Scientist: The target is urease subunit gamma 2 from Brucella abortus: MHLTPREFDKLVIHMLSDVALKRKNKGLKLNHPEAVAVLSAYVLDGAREGKTVEEVMDGARSVLKADDVMDGVPDLLPLIQVEAVFSDGSRLVSLHNPIT

The starting antibody Fv is: VH: QVQLVQSGAEVKKPGSSVKVSCKASGGIFSLFLLHWVRQAPGQGLEWMGIIFFVGELAYYNQRFKGRVTITADESTSTAYMELSSLRSEDTAVYYCARSNLDDGEAFAVDVWGQGTLVTVSS VL: DIVMTQTPLSLSVTPGQPASISCRSSQSFPGETSFRSIHWYLQKPGQSPQLLIYEISNRASGVPDRFSGSGSGTDFTLKISRVEAEDVGVYYCMQEGLSSLTFGQGTKLEIK

The two are predicted to dock like this:
Amino acid sequence: MHLTPREFDKLVIHMLSDVALKRKNKGLKLNHPEAVAVLSAYVLDGAREGKTVEEVMDGARSVLKADDVMDGVPDLLPLIQVEAVFSDGSRLVSLHNPIT
Amino acid sequence: QVQLVQSGAEVKKPGSSVKVSCKASGGIFSLFLLHWVRQAPGQGLEWMGIIFFVGELAYYNQRFKGRVTITADESTSTAYMELSSLRSEDTAVYYCARSNLDDGEAFAVDVWGQGTLVTVSS
Amino acid sequence: DIVMTQTPLSLSVTPGQPASISCRSSQSFPGETSFRSIHWYLQKPGQSPQLLIYEISNRASGVPDRFSGSGSGTDFTLKISRVEAEDVGVYYCMQEGLSSLTFGQGTKLEIK
């Protein structure tokens, strides 16, 4: 199977997000890459579902709380940027301090 | 502490293939991104490809398309890189290197194998 | 593909003096996703590369605070505030974005 770089990145992100969410549901705290993957997958899925950029940015604040992640992870994530395809075109979504 | 242990040095003839192994030890390895990087004598580092152990998903540097195959065996925590149609220019030290998404500080590659010298000579 | 260009390619430094290594990328960072960033590695003579700085400015575990990284956009810098004899080797900047790694040419640091 031949993948583009973007296709490979998205597959890794969605696979990591699925594993991370199973771990979170068992009460495990997420590390930095897991938190990035969960938030990024949320943005990618929201765009595919037809949500607006604003809806995705607002909803992302409810995806992970500080108690869901390992100590220090929120400080490593003052900004997450994800490029996703929305109904009005490709947009760069910037999530500022998404874990509170 | 995670270690990457590679197979020993090899001497090969032009036109043959080489298969280098990289065994991960000292931890749980379900969420590994494993890279292969080579370094010709006196030269810089050249990325060859990556494998994600979950699902054995591989992606290759276009320079090596058709000559490199990267595989993994999850049951033994071992990755393999096979380079075919060897040329004298393929003489290099071959490294495996990992990003551990379970307990890494970031997506950065943080653990390197010791390297495997492959010499291609007629 | 992303090109990483290092300057200088060779650097000779008196012990105790500062050193600075530049890395320029063909694409801006942060760019498409938070996974794509710039890291710095040191390869000491006869050794495998080791991580020094990840994500532009974060020191890896065990790296002395005389090493610092900075930069934005397309321009990135590794600084050594006071070079020591153990700092000898080849320094590489590298861009990483899950799907690929791209190294600069390397900068050989030597002691005068």
């Amino acid at each position: 199977m031949h993948l583009t770089p973007r296709e490979f990145d998205k597959l890794v992100i969605h696979m990591l997000s699925d594993v991370a969410l199973k771990r979170k549901n068992k009460g495990l705290k997420l590390n930095h890459p897991e938190a990035v993957a969960v938030l990024s997958a949320y943005v990618l899925d929201g765009a595919r579902e037809g949500k607006t950029v604003e809806e995705v940015m607002d909803g992302a604040r409810s995806v992970l709380k500080a108690d869901d992640v390992m100590d220090g992870v929120p400080d490593l994530l003052p900004l997450i940027q994800v490029e996703a395809v929305f109904s009005d075109g490709s947009r760069l979504v910037s999530l500022h301090n998404p874990i509170t | 502490q995670v270690q990457l242990v590679q197979s020993g040095a090899e001497v090969k003839k032009p036109g043959s293939s080489v298969k280098v192994s990289c065994k991960a030890s000292g931890g749980i390895f379900s969420l590994f991104l494993l890279h292969w990087v080579r370094q010709a004598p006196g030269q810089g580092l050249e990325w060859m490809g990556i494998i994600f152990f979950v699902g054995e998903l591989a992606y290759y540097n276009q320079r090596f398309k058709g000559r490199v195959t990267i595989t993994a065996d999850e049951s033994t925590s071992t990755a393999y890189m096979e380079l075919s149609s060897l040329r004298s220019e393929d003489t290099a030290v071959y490294y495996c290197a990992r990003s551990n998404l379970d307990d890494g500080e970031a997506f950065a590659v943080d653990v390197w194998g010791q390297g495997t010298l492959v010499t291609v000579s007629s | 593909d992303i090109v990483m260009t290092q300057t200088p390619l060779s650097l000779s430094v008196t012990p105790g003096q500062p050193a600075s290594i530049s890395c320029r990328s063909s694409q801006s960072f942060p760019g498409e996703t938070s996974f794509r960033s710039i890291h710095w590695y040191l390869q000491k003579p006869g050794q495998s590369p080791q991580l020094l700085i990840y994500e532009i400015s974060n020191r890896a575990s065990g790296v002395p605070d005389r090493f610092s990284g900075s930069g934005s956009g397309t321009d990135f810098t590794l600084k050594i505030s006071r070079v020591e004899a153990e700092d000898v080797g080849v320094y590489y900047c590298m861009q990483e974005g899950l799907s690929s790694l791209t190294f600069g040419q390397g900068t050989k640091l030597e002691i005068k």

Where do they meet?

Colleague: At a largely helical target surface, where nonpolar F8, V12, M15, L16, P33 and V36 lie near charged D9 and R23, with a strand around Q81 alongside. Numbering is sequential along each chain, without an antibody scheme. All structures and binding outcomes here are computed, not measured.

Scientist: Take heavy-chain V54F, Y59I, D102Q and F107T. The old residues touch target M15, P5/F8, R23/N31 and P33/V36, respectively. Is this variant predicted to bind less well than the start, our first template?

Colleague: Yes, less well by prediction, with no reliable pose. Losing the salt bridge to target R23 and two aromatic contacts may contribute.

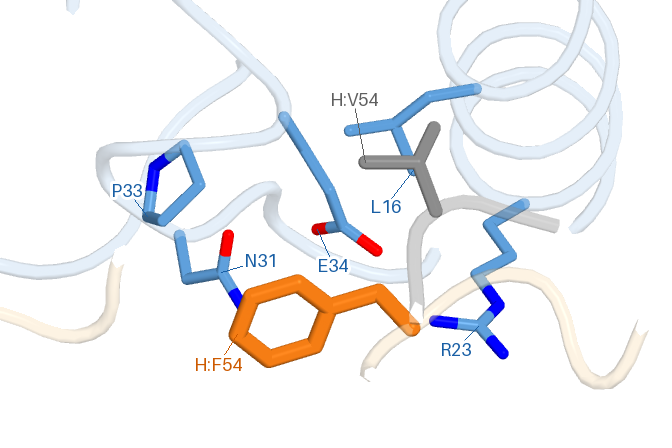
Heavy-chain V54F with target L16, R23 and P33, showing the old side chain gray, the new orange and the target blue. Here and below, any dashes link polar atoms that lie close in one sampled model; the discussion ignores those that don't recur across predictions.

Scientist: Heavy-chain L31 contacts target L16/V19, and heavy-chain L57 contacts F8/L11. Light-chain E32 pairs with target R6 and E83's backbone, while light-chain T33 grazes Q81. Would heavy-chain L31N and L57V with light-chain E32S and T33S change the computed binding?

Colleague: Essentially no change is predicted. The pose is too uncertain to explain why, and the template stays.

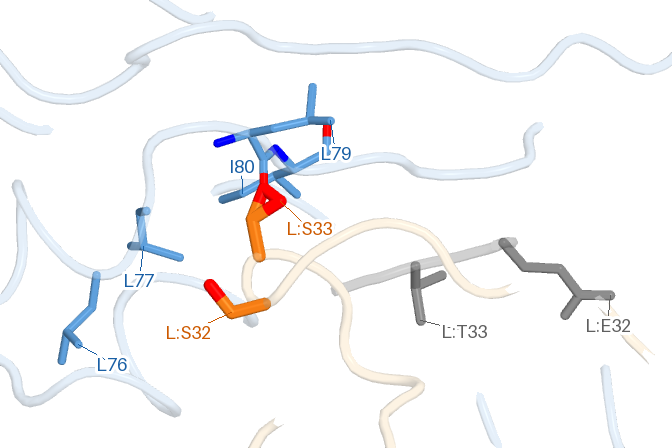
Light-chain T33S and E32S with target L76, L77, L79 and I80.

Scientist: If we swap in heavy-chain L57I alone, against target F8 and L11, does the predicted hold change?

Colleague: Yes, the modelled hold weakens. No dependable pose emerges to show why.

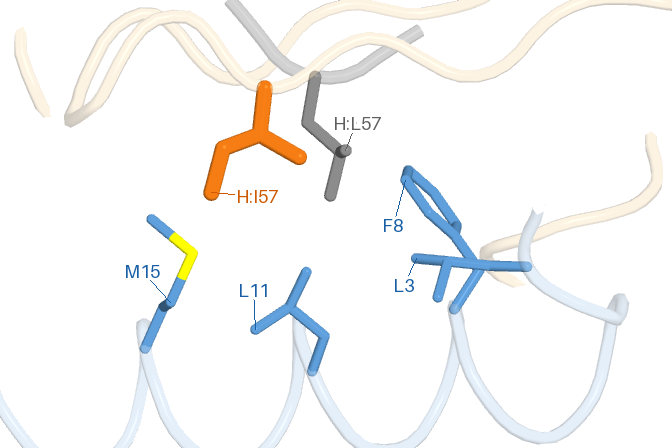
Heavy-chain L57I with target F8, L11 and M15.

Scientist: Heavy-chain L101 touches target L16, and its backbone hydrogen-bonds to target N31. Characterise the outcome of L101F.

Colleague: Greatly improved predicted binding, so this becomes the template. Phenylalanine keeps both contacts and reaches target P33 and E34. Its broad ring probably fills space between helices that leucine cannot span.

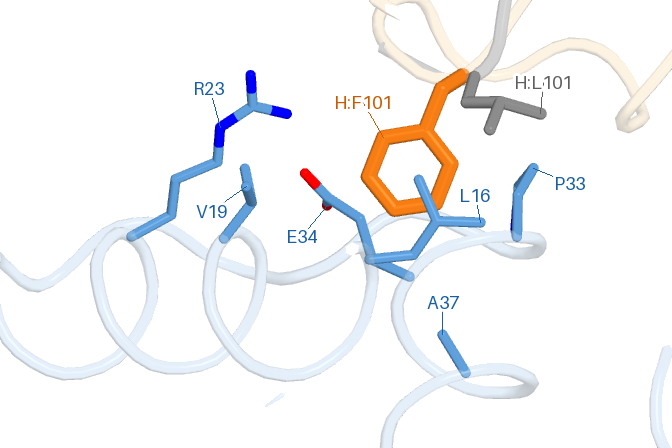
Heavy-chain L101F with target L16, P33 and E34.

Scientist: On this template, would heavy-chain L57I, again at target F8 and L11, be expected to bind less well?

Colleague: Probably, the prediction suggests. Isoleucine trades target L11 for M15, while heavy-chain F52 shifts from target M15/L16 to F8/V12. Branching nearer the backbone may disturb their shared packing.

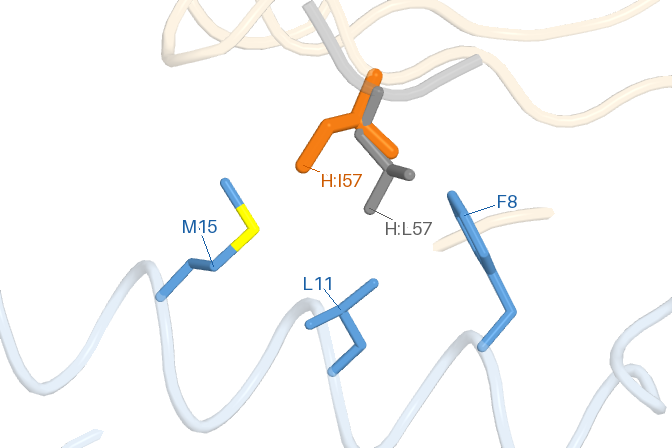
Heavy-chain L57I with target F8, L11 and M15.

Scientist: Would heavy-chain F101L, G104P and A106G with light-chain E32S alter the modelled binding? Besides the ring, these replace slight contacts with target N31 and P33, and the salt bridge to R6.

Colleague: Yes, far weaker binding is expected, without a trustworthy pose. Removing the ring probably hurts, and proline and glycine may also reshape the loop.

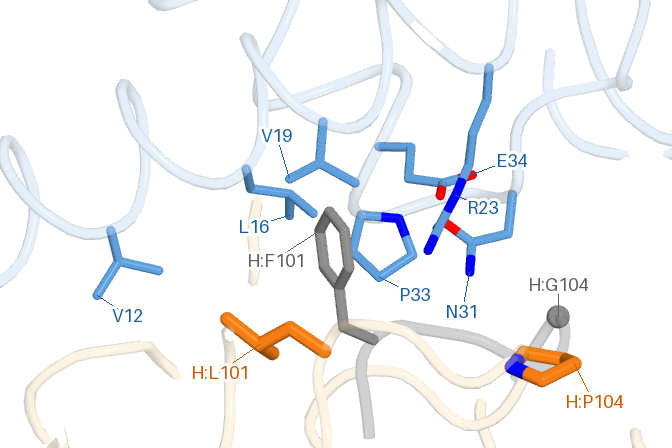
Heavy-chain F101L and G104P with target L16, N31 and P33.

Scientist: Consider heavy-chain F29D, F52I and G104H with light-chain E55S. The first position has no steady contact, the second meets target M15/L16, and the others brush N31 and H32. Is the hold expected to change?

Colleague: The computed hold probably loosens. The aspartate gains a salt bridge to target R23, while the isoleucine touches F8/M15 but misses L16. Lost aromatic packing may outweigh the new charge pair.

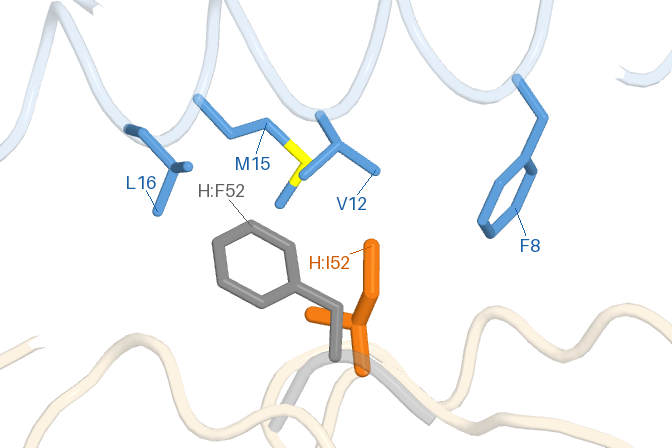
Heavy-chain F52I with target F8, V12, M15 and L16.

Scientist: Characterise heavy-chain Y59Q and D102S with light-chain F35T and S99Y. The originals engage target P5/F8, R23/N31, I13/P33/V36/A37 and F8/D9, respectively.

Colleague: Severely impaired predicted binding, with no settled pose. Two rings, a salt bridge and a small hydrogen-bonding side chain go together, so none can be singled out.

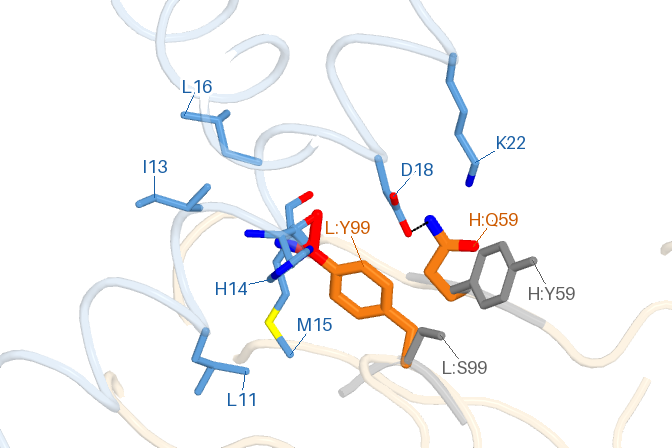
Light-chain S99Y and heavy-chain Y59Q with target L11, I13 and M15.

Scientist: Is the variant with heavy-chain F29V, F101L and A106I and light-chain E32Y predicted to bind less well? The first position lacks steady contact, the second spans target L16/P33/E34, the third grazes P33, and the fourth engages R6/E83.

Colleague: Yes, less well in the prediction. The tyrosine finds target H32 and V36, but the leucine packs only against L16, and light-chain S34 loses its hydrogen bonds to target Q81. Either loss could matter.

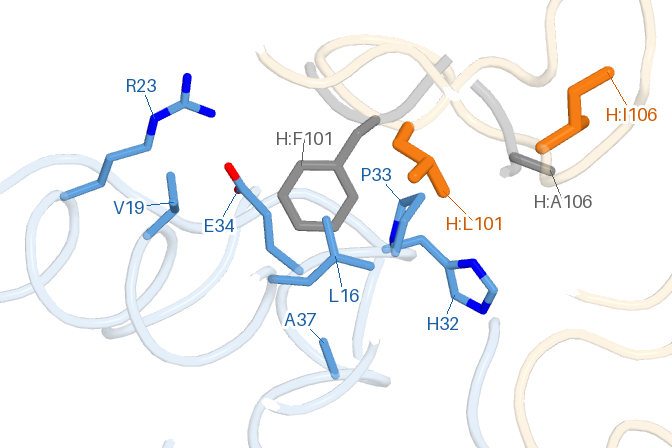
Heavy-chain F101L and A106I with target L16, P33 and E34.

Scientist: Heavy-chain F53 has no steady partner, and heavy-chain F107 now only skims target P33. Would F53P with F107L be expected to bind any differently?

Colleague: Yes, more strongly as modelled, making this the template. Neither residue gains contacts, but heavy-chain E105 adds a backbone hydrogen bond to target H32, and light-chain P30 meets target Q81. The benefit may come indirectly, through loop positioning.

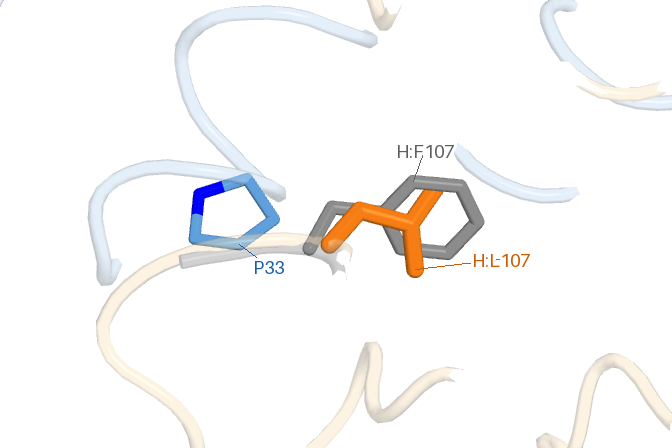
Heavy-chain F107L with target P33.

Scientist: Heavy-chain G55 just brushes target M15. If we swap in G55P, does the modelled hold change?

Colleague: Yes, the predicted hold drops sharply. Proline rests against target M15, but heavy-chain V54 loses that contact, and heavy-chain I50 and F52 lose target F8 and L16, respectively. The loop may need glycine's backbone freedom.

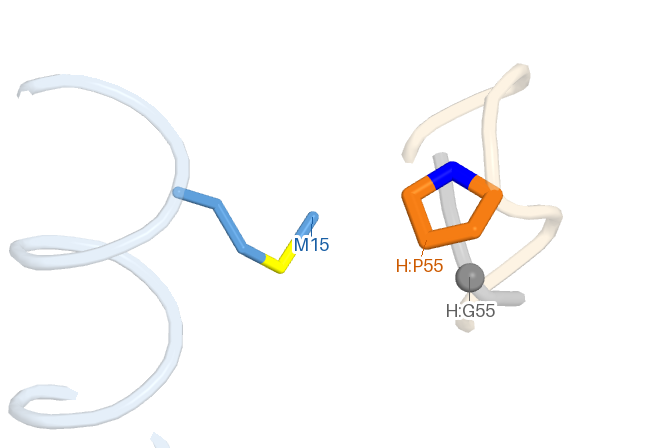
Heavy-chain G55P with target M15.

Scientist: Characterise heavy-chain L31E and F101K, which replace packing against target V19 and L16/P33/E34.

Colleague: Greatly impaired computed binding, with no credible pose. Burying charges against this largely nonpolar patch is probably costly.

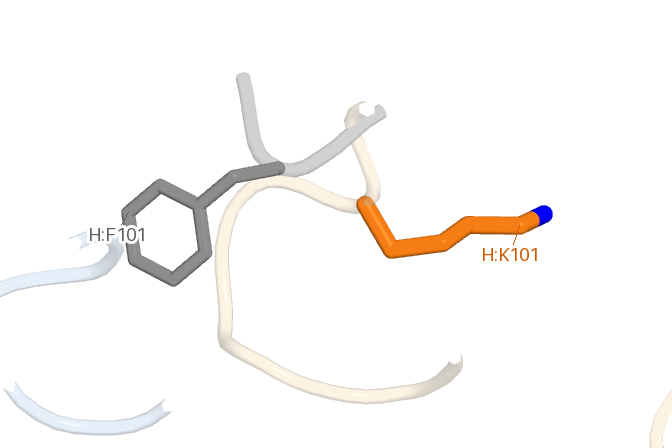
Heavy-chain F101K, with no target residue close enough to draw.

Scientist: Light-chain S34 lightly touches target V36, I80 and Q81. Would the S34Q variant be expected to bind less well?

Colleague: Yes, by prediction. Yet glutamine reaches target I13, S40 and V82, and hydrogen-bonds to S40 and Q81's backbone. These gains don't explain the result, though accommodating a longer side chain may carry a cost.

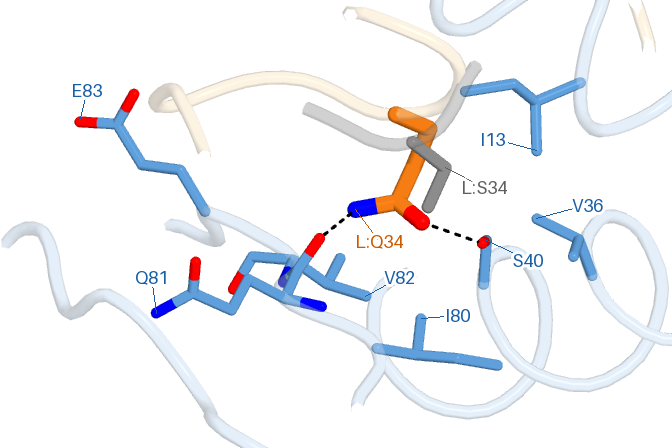
Light-chain S34Q with target I13, S40, Q81 and V82.

Scientist: Would heavy-chain L31Y and F101N, again at target V19 and L16/P33/E34, leave predicted binding any different?

Colleague: Yes, it is expected to be much weaker, and the pose is unresolved. Small, polar asparagine probably cannot replace the ring's packing, though the tyrosine may contribute too.

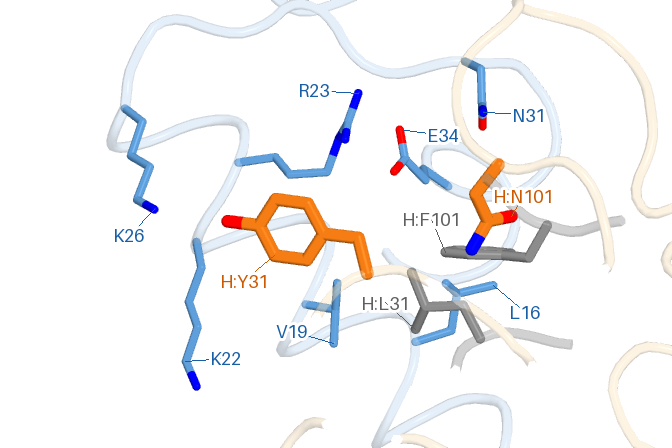
Heavy-chain F101N and L31Y with target L16, V19 and E34.

Scientist: Heavy-chain L57 now rests on target F8, and light-chain E32 grazes target Q81/V82. With L57V and E32S, is the binder expected to hold on differently?

Colleague: Yes, it is predicted to lose hold. Valine touches target F8/L11 and serine skims L79/I80/Q81, while heavy-chain E105 loses its bond to target H32. Both substitutions appeared in an earlier neutral variant, so context may matter.

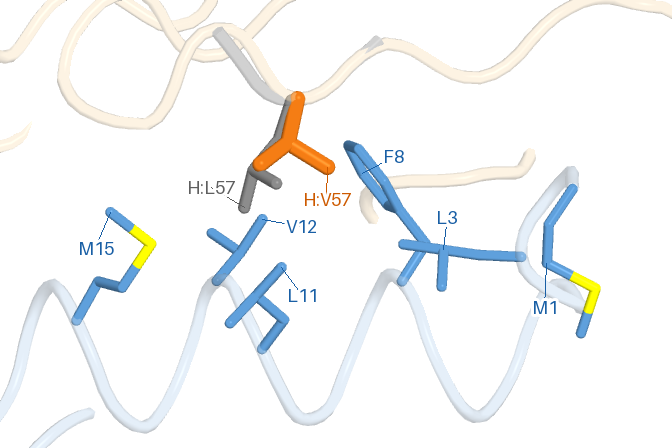
Heavy-chain L57V with target F8 and L11.

Scientist: Characterise heavy-chain P53F and L107F with light-chain S34G and E55Y. The proline has no steady contact, and the others only graze target P33, V36/I80/Q81 and H32.

Colleague: Improved predicted binding, giving a new template. Heavy-chain F107 packs against target P33, light-chain Y55 against target H32, and light-chain E32 against target L79/Q81. Light-chain T33 gains a backbone hydrogen bond to target H32. Glycine may let that loop settle along the strand, but no substitution is isolated.

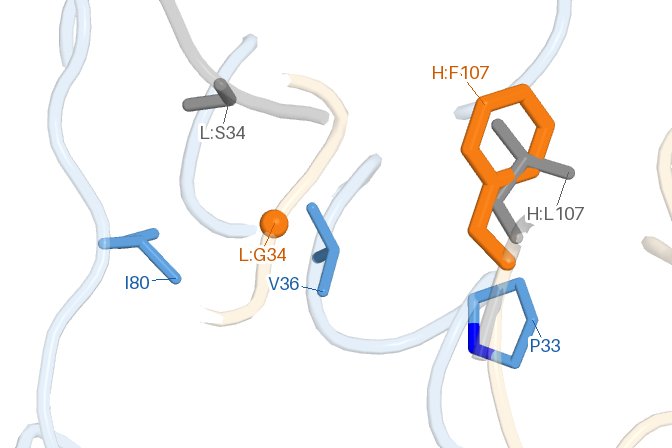
Light-chain S34G and heavy-chain L107F with target P33, V36 and I80.

Scientist: Is heavy-chain F101L with light-chain P30D predicted to bind less well? The ring spans target L16/P33/E34, and the proline sits against L79/Q81.

Colleague: Yes, far less well as computed. Both replacements make only glancing contact, and heavy-chain D102 loses its backbone bond to target N31. Packing seems to weaken at both patches.

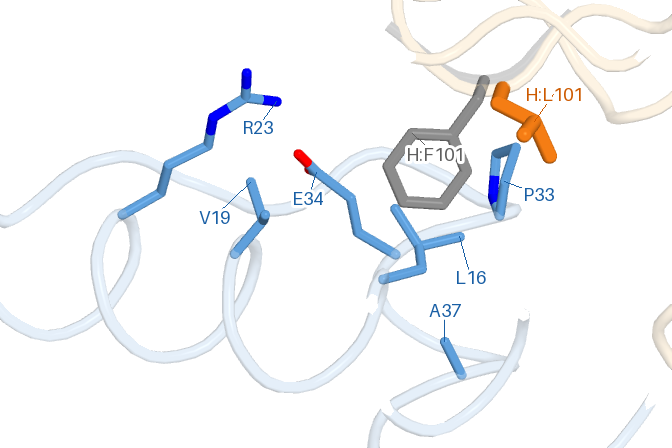
Heavy-chain F101L with target L16, P33 and E34.

Scientist: Light-chain T33 hydrogen-bonds to target H32 and the backbone of L76 and L79. Would T33I change the modelled binding?

Colleague: Yes, predicted binding weakens. Isoleucine touches target Q81 but loses those bonds, probably because threonine's hydroxyl helps anchor the loop.

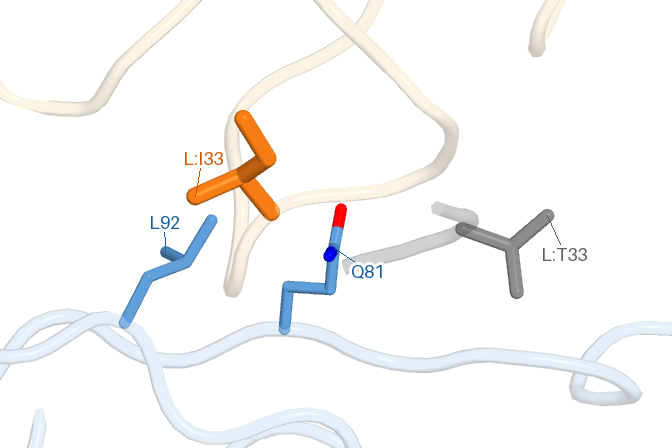
Light-chain T33I with target Q81 and L92.

Scientist: Which design comes out best overall?

Colleague: The one carrying heavy-chain L101F with light-chain S34G and E55Y. It is predicted to bind far better than the start, with moderate confidence in its interface: VH: QVQLVQSGAEVKKPGSSVKVSCKASGGIFSLFLLHWVRQAPGQGLEWMGIIFFVGELAYYNQRFKGRVTITADESTSTAYMELSSLRSEDTAVYYCARSNFDDGEAFAVDVWGQGTLVTVSS VL: DIVMTQTPLSLSVTPGQPASISCRSSQSFPGETGFRSIHWYLQKPGQSPQLLIYYISNRASGVPDRFSGSGSGTDFTLKISRVEAEDVGVYYCMQEGLSSLTFGQGTKLEIK

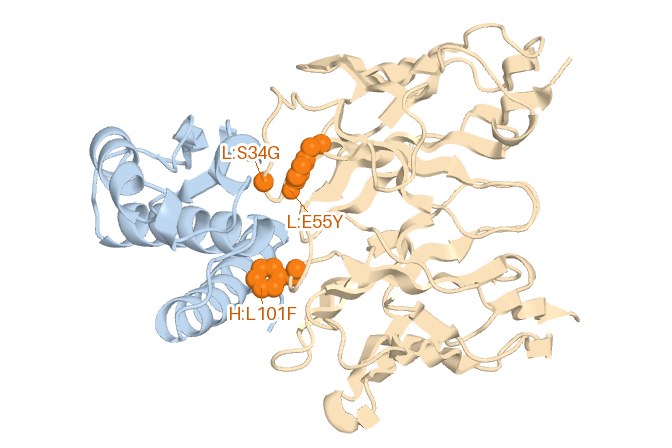
The final complex, with the target pale blue, the binder pale orange and side chains differing from the start as orange spheres.

Scientist: What does this target want from a binder?

Colleague: Most clearly, the predictions favor phenylalanine at heavy-chain 101, bridging target L16, P33 and E34. The favored design also keeps nonpolar or aromatic heavy-chain I50, F52, V54, L57 and Y59 over the target's F8/M15 helix, with light-chain F35 and L98 around target I13. Heavy-chain D102 supplies an acid for target R23, and light-chain S99 a hydroxyl for target D9.

Near the strand, they favor hydrogen-bonding threonine at light-chain 33. Glycine at light-chain 34 and tyrosine at 55 are supported only in combination. They disfavor smaller or polar residues at heavy-chain 101, proline at heavy-chain 55, isoleucine at heavy-chain 57 or light-chain 33, and glutamine at light-chain 34, despite its extra contacts.